# Mutations in a minibinder against Protein UXT

The starting design is a 75-residue minibinder that lays its strands and loops along the strands and a neighboring helix of Protein UXT from Hydroidolina. Its second and third helices cover an adjoining, largely hydrophobic surface.

Target sequence: MSKNNDLNSKVLQYEDFLNSKLKSDLLEVHKQRDLVYKEMAEYLQLKKTIEIIQQQQKENINSHKQFELRTKIDLGCNFYCQALIPDTSFVYVSVGYGYFVQMTLEEAIIFINKKMKILTEKSDRFVKDSAKIKAHIRLVMEGLREIQNLNVEK

Starting binder sequence: QSFRIIIKLPNGKIVIGPKGELPEDEEANVVKLNPEQMERFLEALELMESGDPEKEEEAKKLLLEVMEEAKAAAQ

Modelled complex:
Amino acid sequence: MSKNNDLNSKVLQYEDFLNSKLKSDLLEVHKQRDLVYKEMAEYLQLKKTIEIIQQQQKENINSHKQFELRTKIDLGCNFYCQALIPDTSFVYVSVGYGYFVQMTLEEAIIFINKKMKILTEKSDRFVKDSAKIKAHIRLVMEGLREIQNLNVEK
Amino acid sequence: QSFRIIIKLPNGKIVIGPKGELPEDEEANVVKLNPEQMERFLEALELMESGDPEKEEEAKKLLLEVMEEAKAAAQ
């Protein structure tokens, strides 16, 4: 085999590794990272809704007014409901494995805060994995460019 | 004029309604934890935060044990 055929074979090998392995791995890591971000956003939305309800309950007790949900929160509308506010409200929280746990509002906040820490660490690991794959892609691309520059200068 | 307000979110739902009322028609595994079970559940969450794979596996096992105990008590 000539030396030019050996170099072309190496270029094809590097291109195949880049397109078939590295770019595919990067897409998978980003997909997993984005799933974690979505779950984090869902828990934050739940937490904010619970906090709004806690504030409304506090105001109603102090003022003897009926419950009114005045804000346009992630319910998708400005919805108002006049009702006597009981001193009990429950949250049914998804804890994985097909279970929901009935919690008080205070218990739910504690759970969400702990879950957010876990999810933050998980997302950080995917971000680090993405950075490693991006660095590998850069090294392969620099190698391809160097080979191509040698061919052109002839 | 007693009624229940249910706010459905992707990772949970919020029920505002009469004191002590529990959904009876649940097809999902809905459980209520007693104070001891809640403490064990929160402990499992702290083990999950450890970053140690062995402790994270222990946390998953503890979580499932608490859930199955609470489910069995509801039968």
């Amino acid at each position: 085999m000539s030396k030019n055929n050996d170099l072309n074979s190496k270029v094809l090998q590097y291109e195949d590794f880049l397109n078939s392995k590295l770019k595919s791995d990067l897409l998978e890591v980003h997909k997993q990272r984005d799933l974690v971000y979505k779950e984090m956003a869902e828990y934050l939305q739940l937490k904010k809704t619970i906090e709004i309800i806690q504030q409304q309950q506090k105001e109603n007790i102090n003022s003897h007014k009926q419950f009114e949900l005045r804000t346009k929160i992630d319910l998708g509308c400005n919805f108002y409901c006049q009702a006597l506010i009981p001193d009990t409200s429950f949250v049914y929280v998804s804890v994985g494995y097909g279970y929901f746990v009935q919690m008080t509002l205070e218990e739910a906040i504690i759970f969400i805060n702990k879950k957010m820490k876990i999810l933050t660490e998980k997302s950080d690991r995917f971000v680090k994995d993405s950075a490693k794959i991006k660095a590998h892609i850069r090294l392969v691309m620099e190698g391809l460019r160097e080979i191509q520059n040698l061919n052109v200068e002839k | 004029q007693s009624f229940r307000i249910i706010i459905k979110l992707p990772n949970g739902k919020i029920v505002i309604g009469p004191k002590g009322e529990l959904p009876e028609d649940e097809e999902a595994n809905v459980v209520k934890l007693n104070p001891e079970q809640m403490e064990r559940f929160l402990e499992a969450l702290e083990l999950m935060e450890s970053g140690d794979p062995e402790k994270e596996e222990e946390a998953k096992k503890l979580l499932l044990e608490v859930m199955e105990e609470a489910k069995a008590a509801a039968q």

Binder Leu9, Ile14 and Ile16 meet a nonpolar patch formed by target Leu46, Ile53 and Val91. Binder Asn29 and Val31 pair through backbone hydrogen bonds with the target strand carrying Phe100 and Gln102. The binder's second helix rests on target Phe111, Lys114 and Ile118, and its third on target Tyr97 and Tyr99. All structures and binding effects here are model predictions, and experiments might show something different.

Trial 1. I5L+N11Y+K19R+L45M is expected to leave binding about the same, and the start remains the best design so far. Binder Tyr11 still lies against target Glu42 but lacks the hydrogen bond that asparagine makes. Binder Arg19 sits more fully on target Thr88, while Met45 keeps target Phe111 and loses Lys114. These small changes may offset one another, or each may matter little.

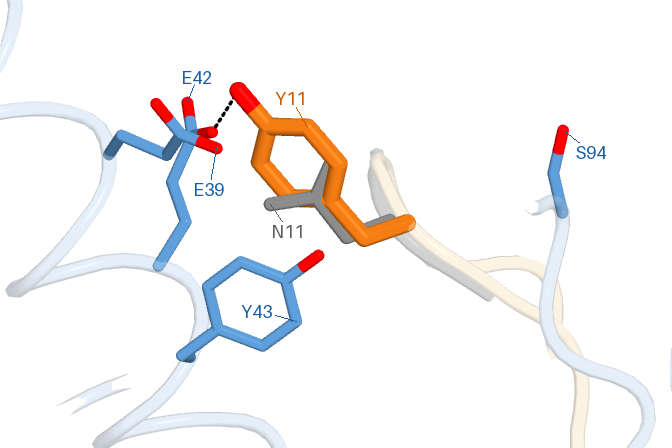
N11Y is shown with the old side chain in gray, the new one in orange, and target Glu39, Glu42, Tyr43 and Ser94 in blue. Each close-up shows one of several predicted models, with close polar atoms joined by dashes; only those that persist from model to model count as bonds in the text.

Trial 2. L64K makes no appreciable difference to predicted binding and is not kept. Leucine on the binder's third helix rests against target Tyr97, whereas lysine finds no lasting partner. That contact appears dispensable, perhaps because binder Leu63 also covers the ring.

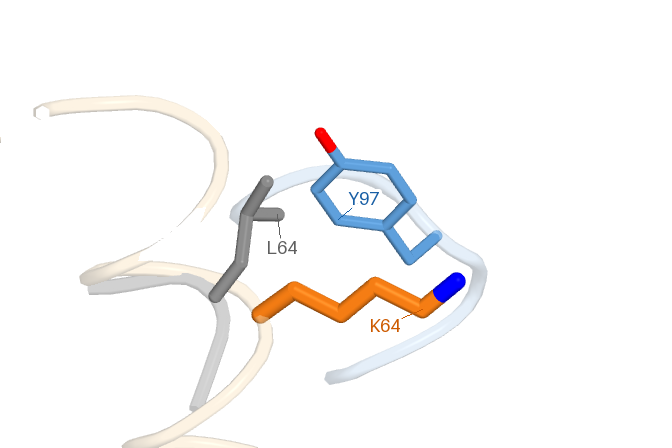
L64K is shown with target Tyr97.

Trial 3. P10D+E21I+K32Y+K71M is expected to hurt and is dropped. In the start, binder Pro10, Glu21 and Lys32 only graze target Glu42, Tyr92 and Gln102, respectively, and binder Lys71 lies on target Tyr99. The variant cannot be placed reliably, so its contacts offer no explanation. An aspartate near target Glu42 could be repelled, but that mutation is not isolated.

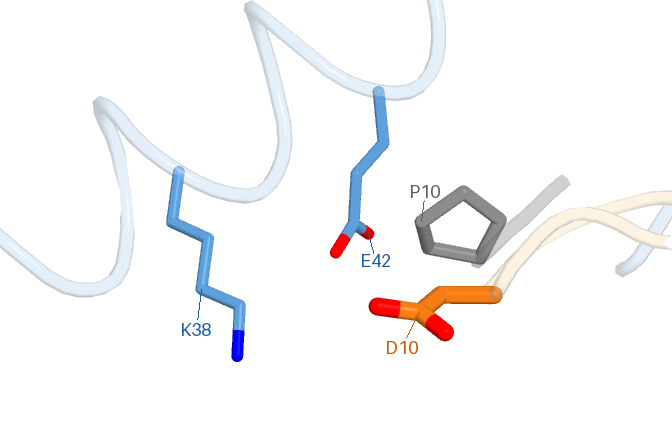
P10D is shown with target Lys38 and Glu42.

Trial 4. With N11F, the expected effect is neutral, and the start stands. The binder loop gives up its hydrogen bond to target Glu42. In exchange, the ring spreads over target Glu39, Glu42 and Tyr43, and the backbone bonds to target Ser94. The broader contact may only repay the lost polar interaction.

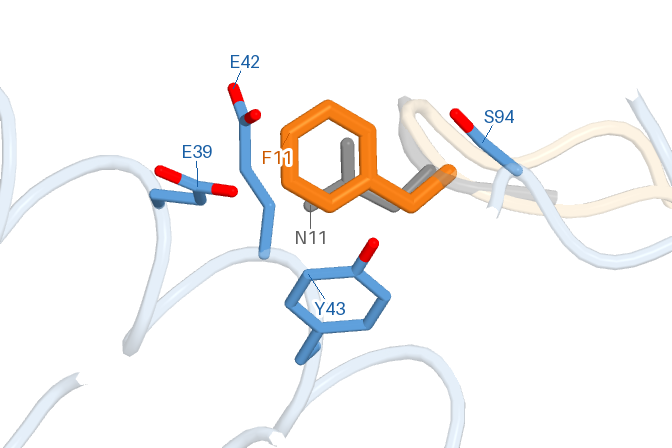
N11F is shown with target Glu39, Glu42, Tyr43 and Ser94.

Trial 5. L42S is expected neither to help nor to hurt, so it is not carried forward. Leucine on the binder's second helix only brushes target Ile110 and Lys114, and serine retains a faint contact with the latter. There is probably little packing here for a small polar residue to lose.

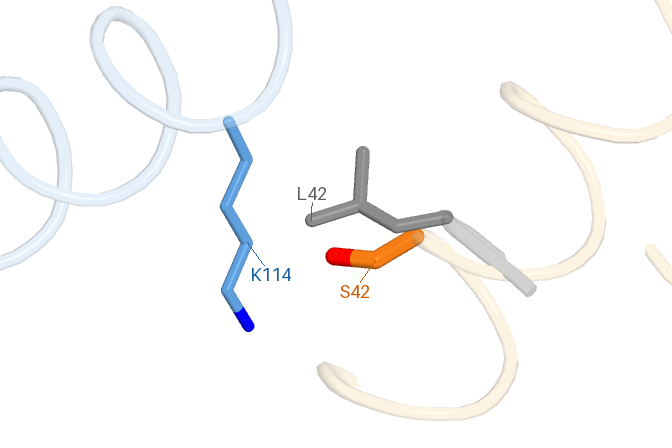
L42S is shown with target Lys114, the old binder overlaid on the new pose.

Trial 6. N11Y alone leaves predicted binding essentially unchanged and is set aside. The tyrosine loses asparagine's hydrogen bond to target Glu42 and skims several target residues, including Glu39, Ser94 and Lys115. Elsewhere, the salt bridge to target Lys114 passes from binder Glu46 to binder Glu39. Asparagine, phenylalanine and tyrosine fare alike, suggesting that binder position 11 is permissive.

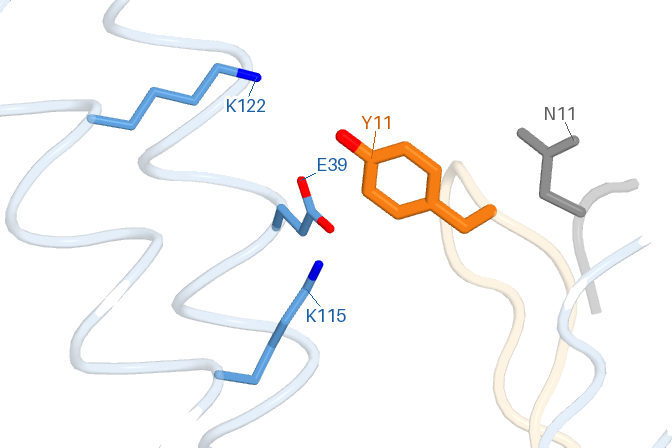
N11Y is shown with target Glu39, Lys115 and Lys122, the old binder overlaid on the new pose.

Trial 7. I7F is expected to help, and this variant becomes the best design so far. Isoleucine on the binder's first strand scarcely reaches target Thr49, while phenylalanine lies against Gln45, Leu46 and Thr49 of the target helix. The longer, flat side chain probably fills a gap, burying the target's leucine and the nonpolar parts of its polar neighbors. As the only mutation, it accounts for the gain.

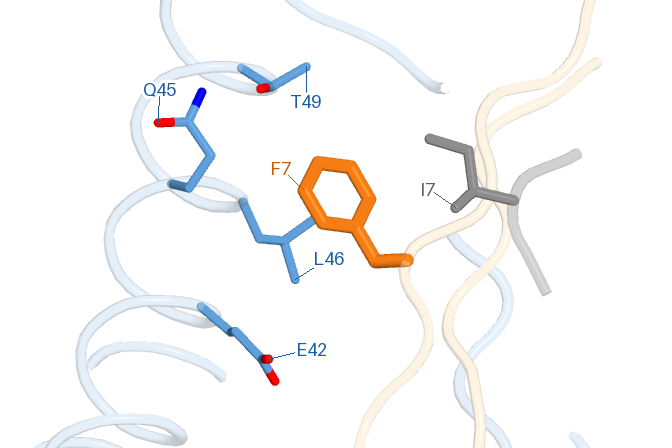
I7F is shown with target Glu42, Gln45, Leu46 and Thr49, the old binder overlaid on the new pose.

Trial 8. Adding P18K+E21I+E26I+E46D to the I7F design is expected to hurt, and the set is discarded. The binder shifts, and Lys18 lacks the hydrogen bond that the proline backbone makes to target Tyr92. Binder Asp46 keeps the salt bridge to target Lys114 but loses the longer glutamate's packing against target Lys114 and Ile118. Binder Ile21 has no stable contact, while Ile26 stays on target Phe100. The losses at binder positions 18 and 46 are plausible causes but cannot be separated.

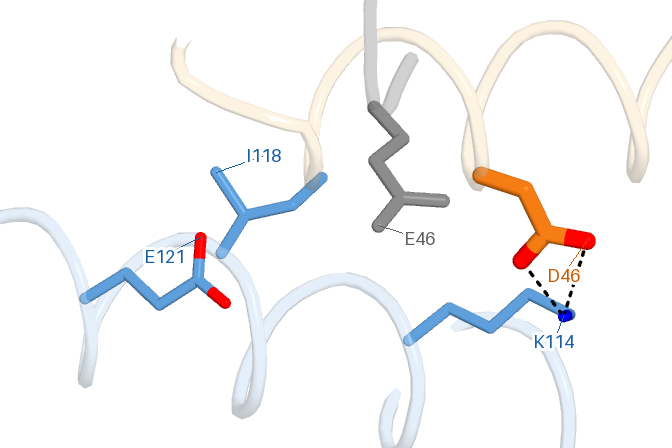
E46D is shown with target Lys114, Ile118 and Glu121.

Trial 9. N29F+V30L+V31Q+E68M is expected to hurt greatly, leaving the I7F design in place. Before mutation, binder residues 29 to 31 pair with the target backbone and cover target Tyr92, Tyr99 and Val101, while binder Glu68 hydrogen-bonds to target Tyr99. No dependable placement emerges for the variant. A polar glutamine in valine's hydrophobic site could disturb the pairing, though this is conjecture.

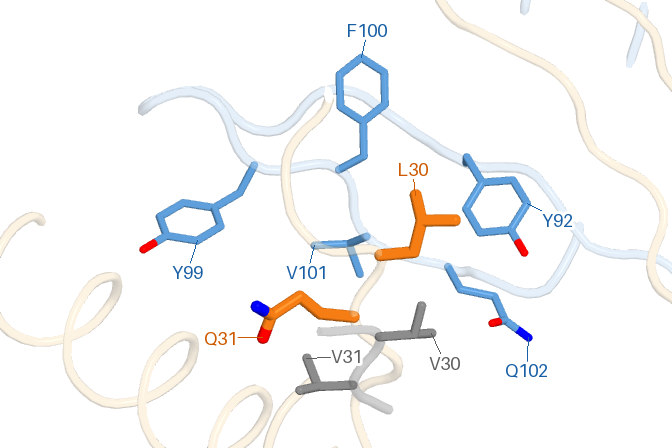
V31Q+V30L is shown with target Tyr92, Tyr99, Phe100, Val101 and Gln102.

Trial 10. For I14E+N29D+E46D+E68R, a large loss of binding is predicted, and none of the mutations is kept. Binder Ile14 sits on target Leu46 and Val93, whereas Glu14 makes no sustained contact and the binder moves. Binder Asp29 preserves asparagine's contacts and Asp46 the salt bridge, but Arg68 loses the hydrogen bond to target Tyr99. The cost of burying a charge in a nonpolar patch makes I14E a likely contributor.

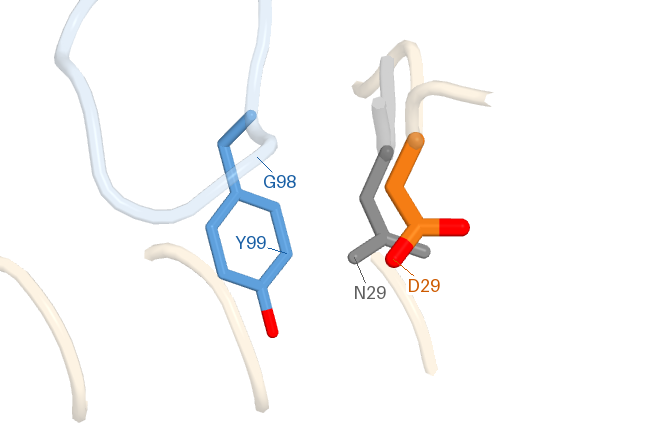
N29D is shown with target Gly98 and Tyr99.

Trial 11. I5W is expected to hurt and is not retained. Binder Ile5 lightly touches target Thr49, Ile53, Leu69 and Ile73. Tryptophan presses against target Leu46 and Ile73, but the pose changes and binder Lys13 loses its backbone bond to target Ser94. Leucine is tolerated here within the trial 1 set, so the bulk of the indole ring is the probable problem.

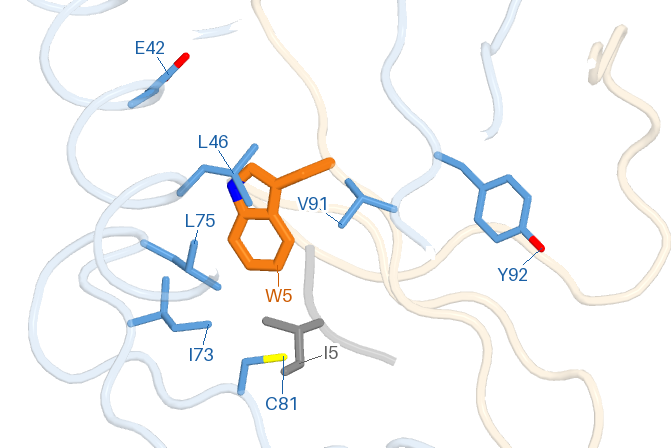
I5W is shown with target residues including Leu46, Ile73 and Val91, the old binder overlaid on the new pose.

Trial 12. G12T+I16L+E21A+V30L is expected to help, and all four mutations join I7F in the best design so far. Binder Thr12 hydrogen-bonds to the backbone of target Ser94, which glycine hardly contacts. Binder Leu30 extends valine's contact with target Tyr92 to Phe100, Val101 and Gln102. Binder Leu16 meets target Leu46 in place of Ile53, and binder Ala21 remains marginal. The new bond and wider hydrophobic cover could both contribute. V30L also appears in trial 9, suggesting that the loss there involves its companions.

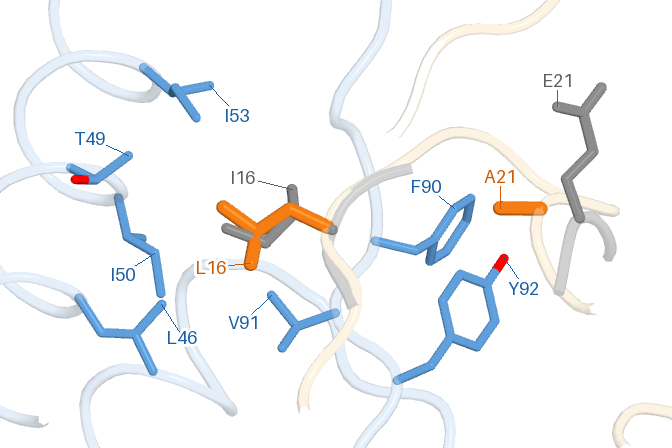
I16L+E21A is shown with target residues including Leu46, Ile53 and Tyr92.

Trial 13. Applied to the trial 12 design, F7L+V15F+A21I+L64E is expected to hurt severely and is rejected. Binder Phe15 loses valine's packing and backbone bond with target Tyr92, and binder Ile21 and Glu64 find no steady partners. The binder repositions so that its first strand, including Leu7, pairs with target Tyr92 and Ser94 in place of its second. This rearrangement may explain the loss, although no single mutation can be blamed.

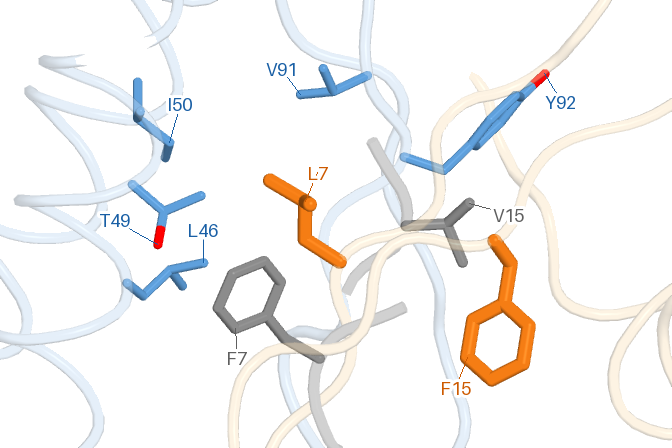
F7L+V15F is shown with target Leu46, Thr49, Ile50, Val91 and Tyr92.

Trial 14. Predicted binding falls sharply with G17R+L22I+N29H+K60M, so the trial 12 design stays. Binder Arg17 loses glycine's backbone bonds to target Ser89 and Phe90, and binder Ile22 loses leucine's contact with target Tyr92 and Phe100. Binder His29 keeps its backbone bond and Met60 settles on target Tyr97, but the first strand again moves onto target Tyr92. There may be too little room for arginine where glycine sits, though the mutations are not tested separately.

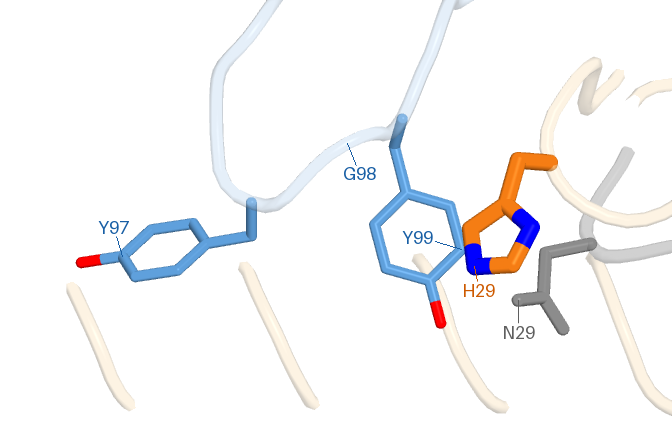
N29H is shown with target Tyr97, Gly98 and Tyr99, the old binder overlaid on the new pose.

Trial 15. N11Y+K19V+N29W+E68V is expected to hurt a great deal and is dropped. Binder Val19 loses lysine's contact with target Phe90, and binder Trp29 moves from target Tyr99 to Gly98 while keeping its backbone bond. Binder positions 11 and 68 have little contact before or after. The pose shifts, and binder Thr12 loses its bond to target Ser94. N11Y is neutral alone in trial 6, which points tentatively to the other mutations.

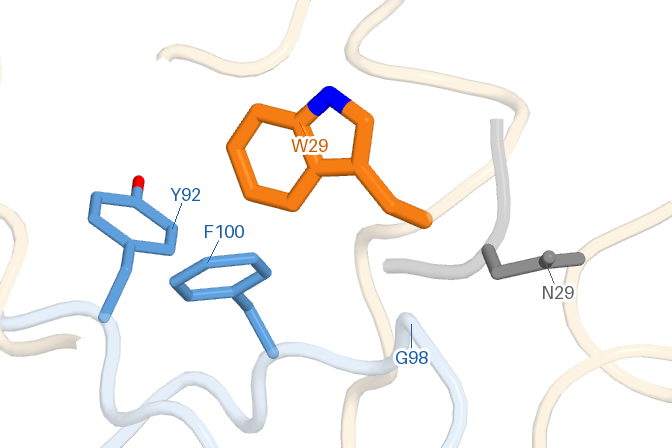
N29W is shown with target Tyr92, Gly98 and Phe100, the old binder overlaid on the new pose.

Trial 16. The reversion L16I has no clear effect on predicted binding, and binder Leu16 is retained. Both isomers lie against target Leu46, although binder Gly17 loses its backbone bond to target Ser89 with isoleucine. The gain in trial 12 therefore probably comes from among G12T, E21A and V30L.

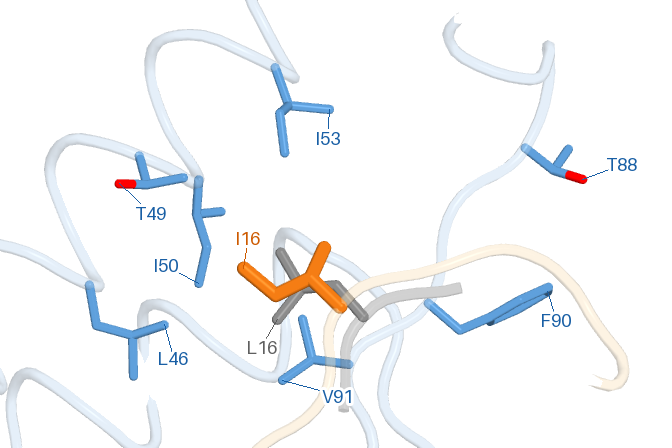
L16I is shown with target residues including Leu46, Ile50, Ile53 and Val91.

The best design overall is that of trial 12, which carries I7F+G12T+I16L+E21A+V30L. It is predicted to bind far better than the start, and its interface is modelled with confidence.

Final binder sequence: QSFRIIFKLPNTKIVLGPKGALPEDEEANLVKLNPEQMERFLEALELMESGDPEKEEEAKKLLLEVMEEAKAAAQ

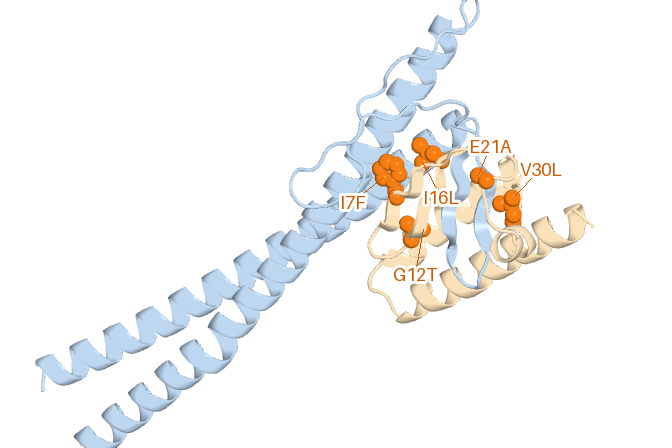
The final complex is shown with the target in pale blue, the binder in pale orange, and side chains that differ from the start as orange spheres.

The predictions favor a binder that pairs with the target's strands in two places: binder residues 13 to 17 along target Ser89 to Ser94, and binder residues 29 to 31 along target Phe100 to Gln102. The favored design supports this pairing with a hydrogen-bonding Thr12, a compact Gly17, and aliphatic side chains at binder positions 14 to 16, 22, 30 and 31. The clearest single preference is for phenylalanine at binder position 7, against target Leu46 and Thr49. On the helical side, binder Phe41, Leu45 and Met67 supply hydrophobic cover for target Val95, Tyr99 and Phe111, while binder Glu46 and Glu49 form salt bridges with target Lys114 and Lys122.

Binder positions 11, 16, 42 and 64 tolerate the single mutations tried. The predictions disfavor tryptophan at binder position 5. With less certainty, because the evidence comes from combined mutations, they also disfavor charged or polar residues at binder positions 14 and 31, bulky ones at 15 and 17, and replacement of binder Asn29. Every variant that shifts the pose is predicted to bind less well, even when it gains new contacts.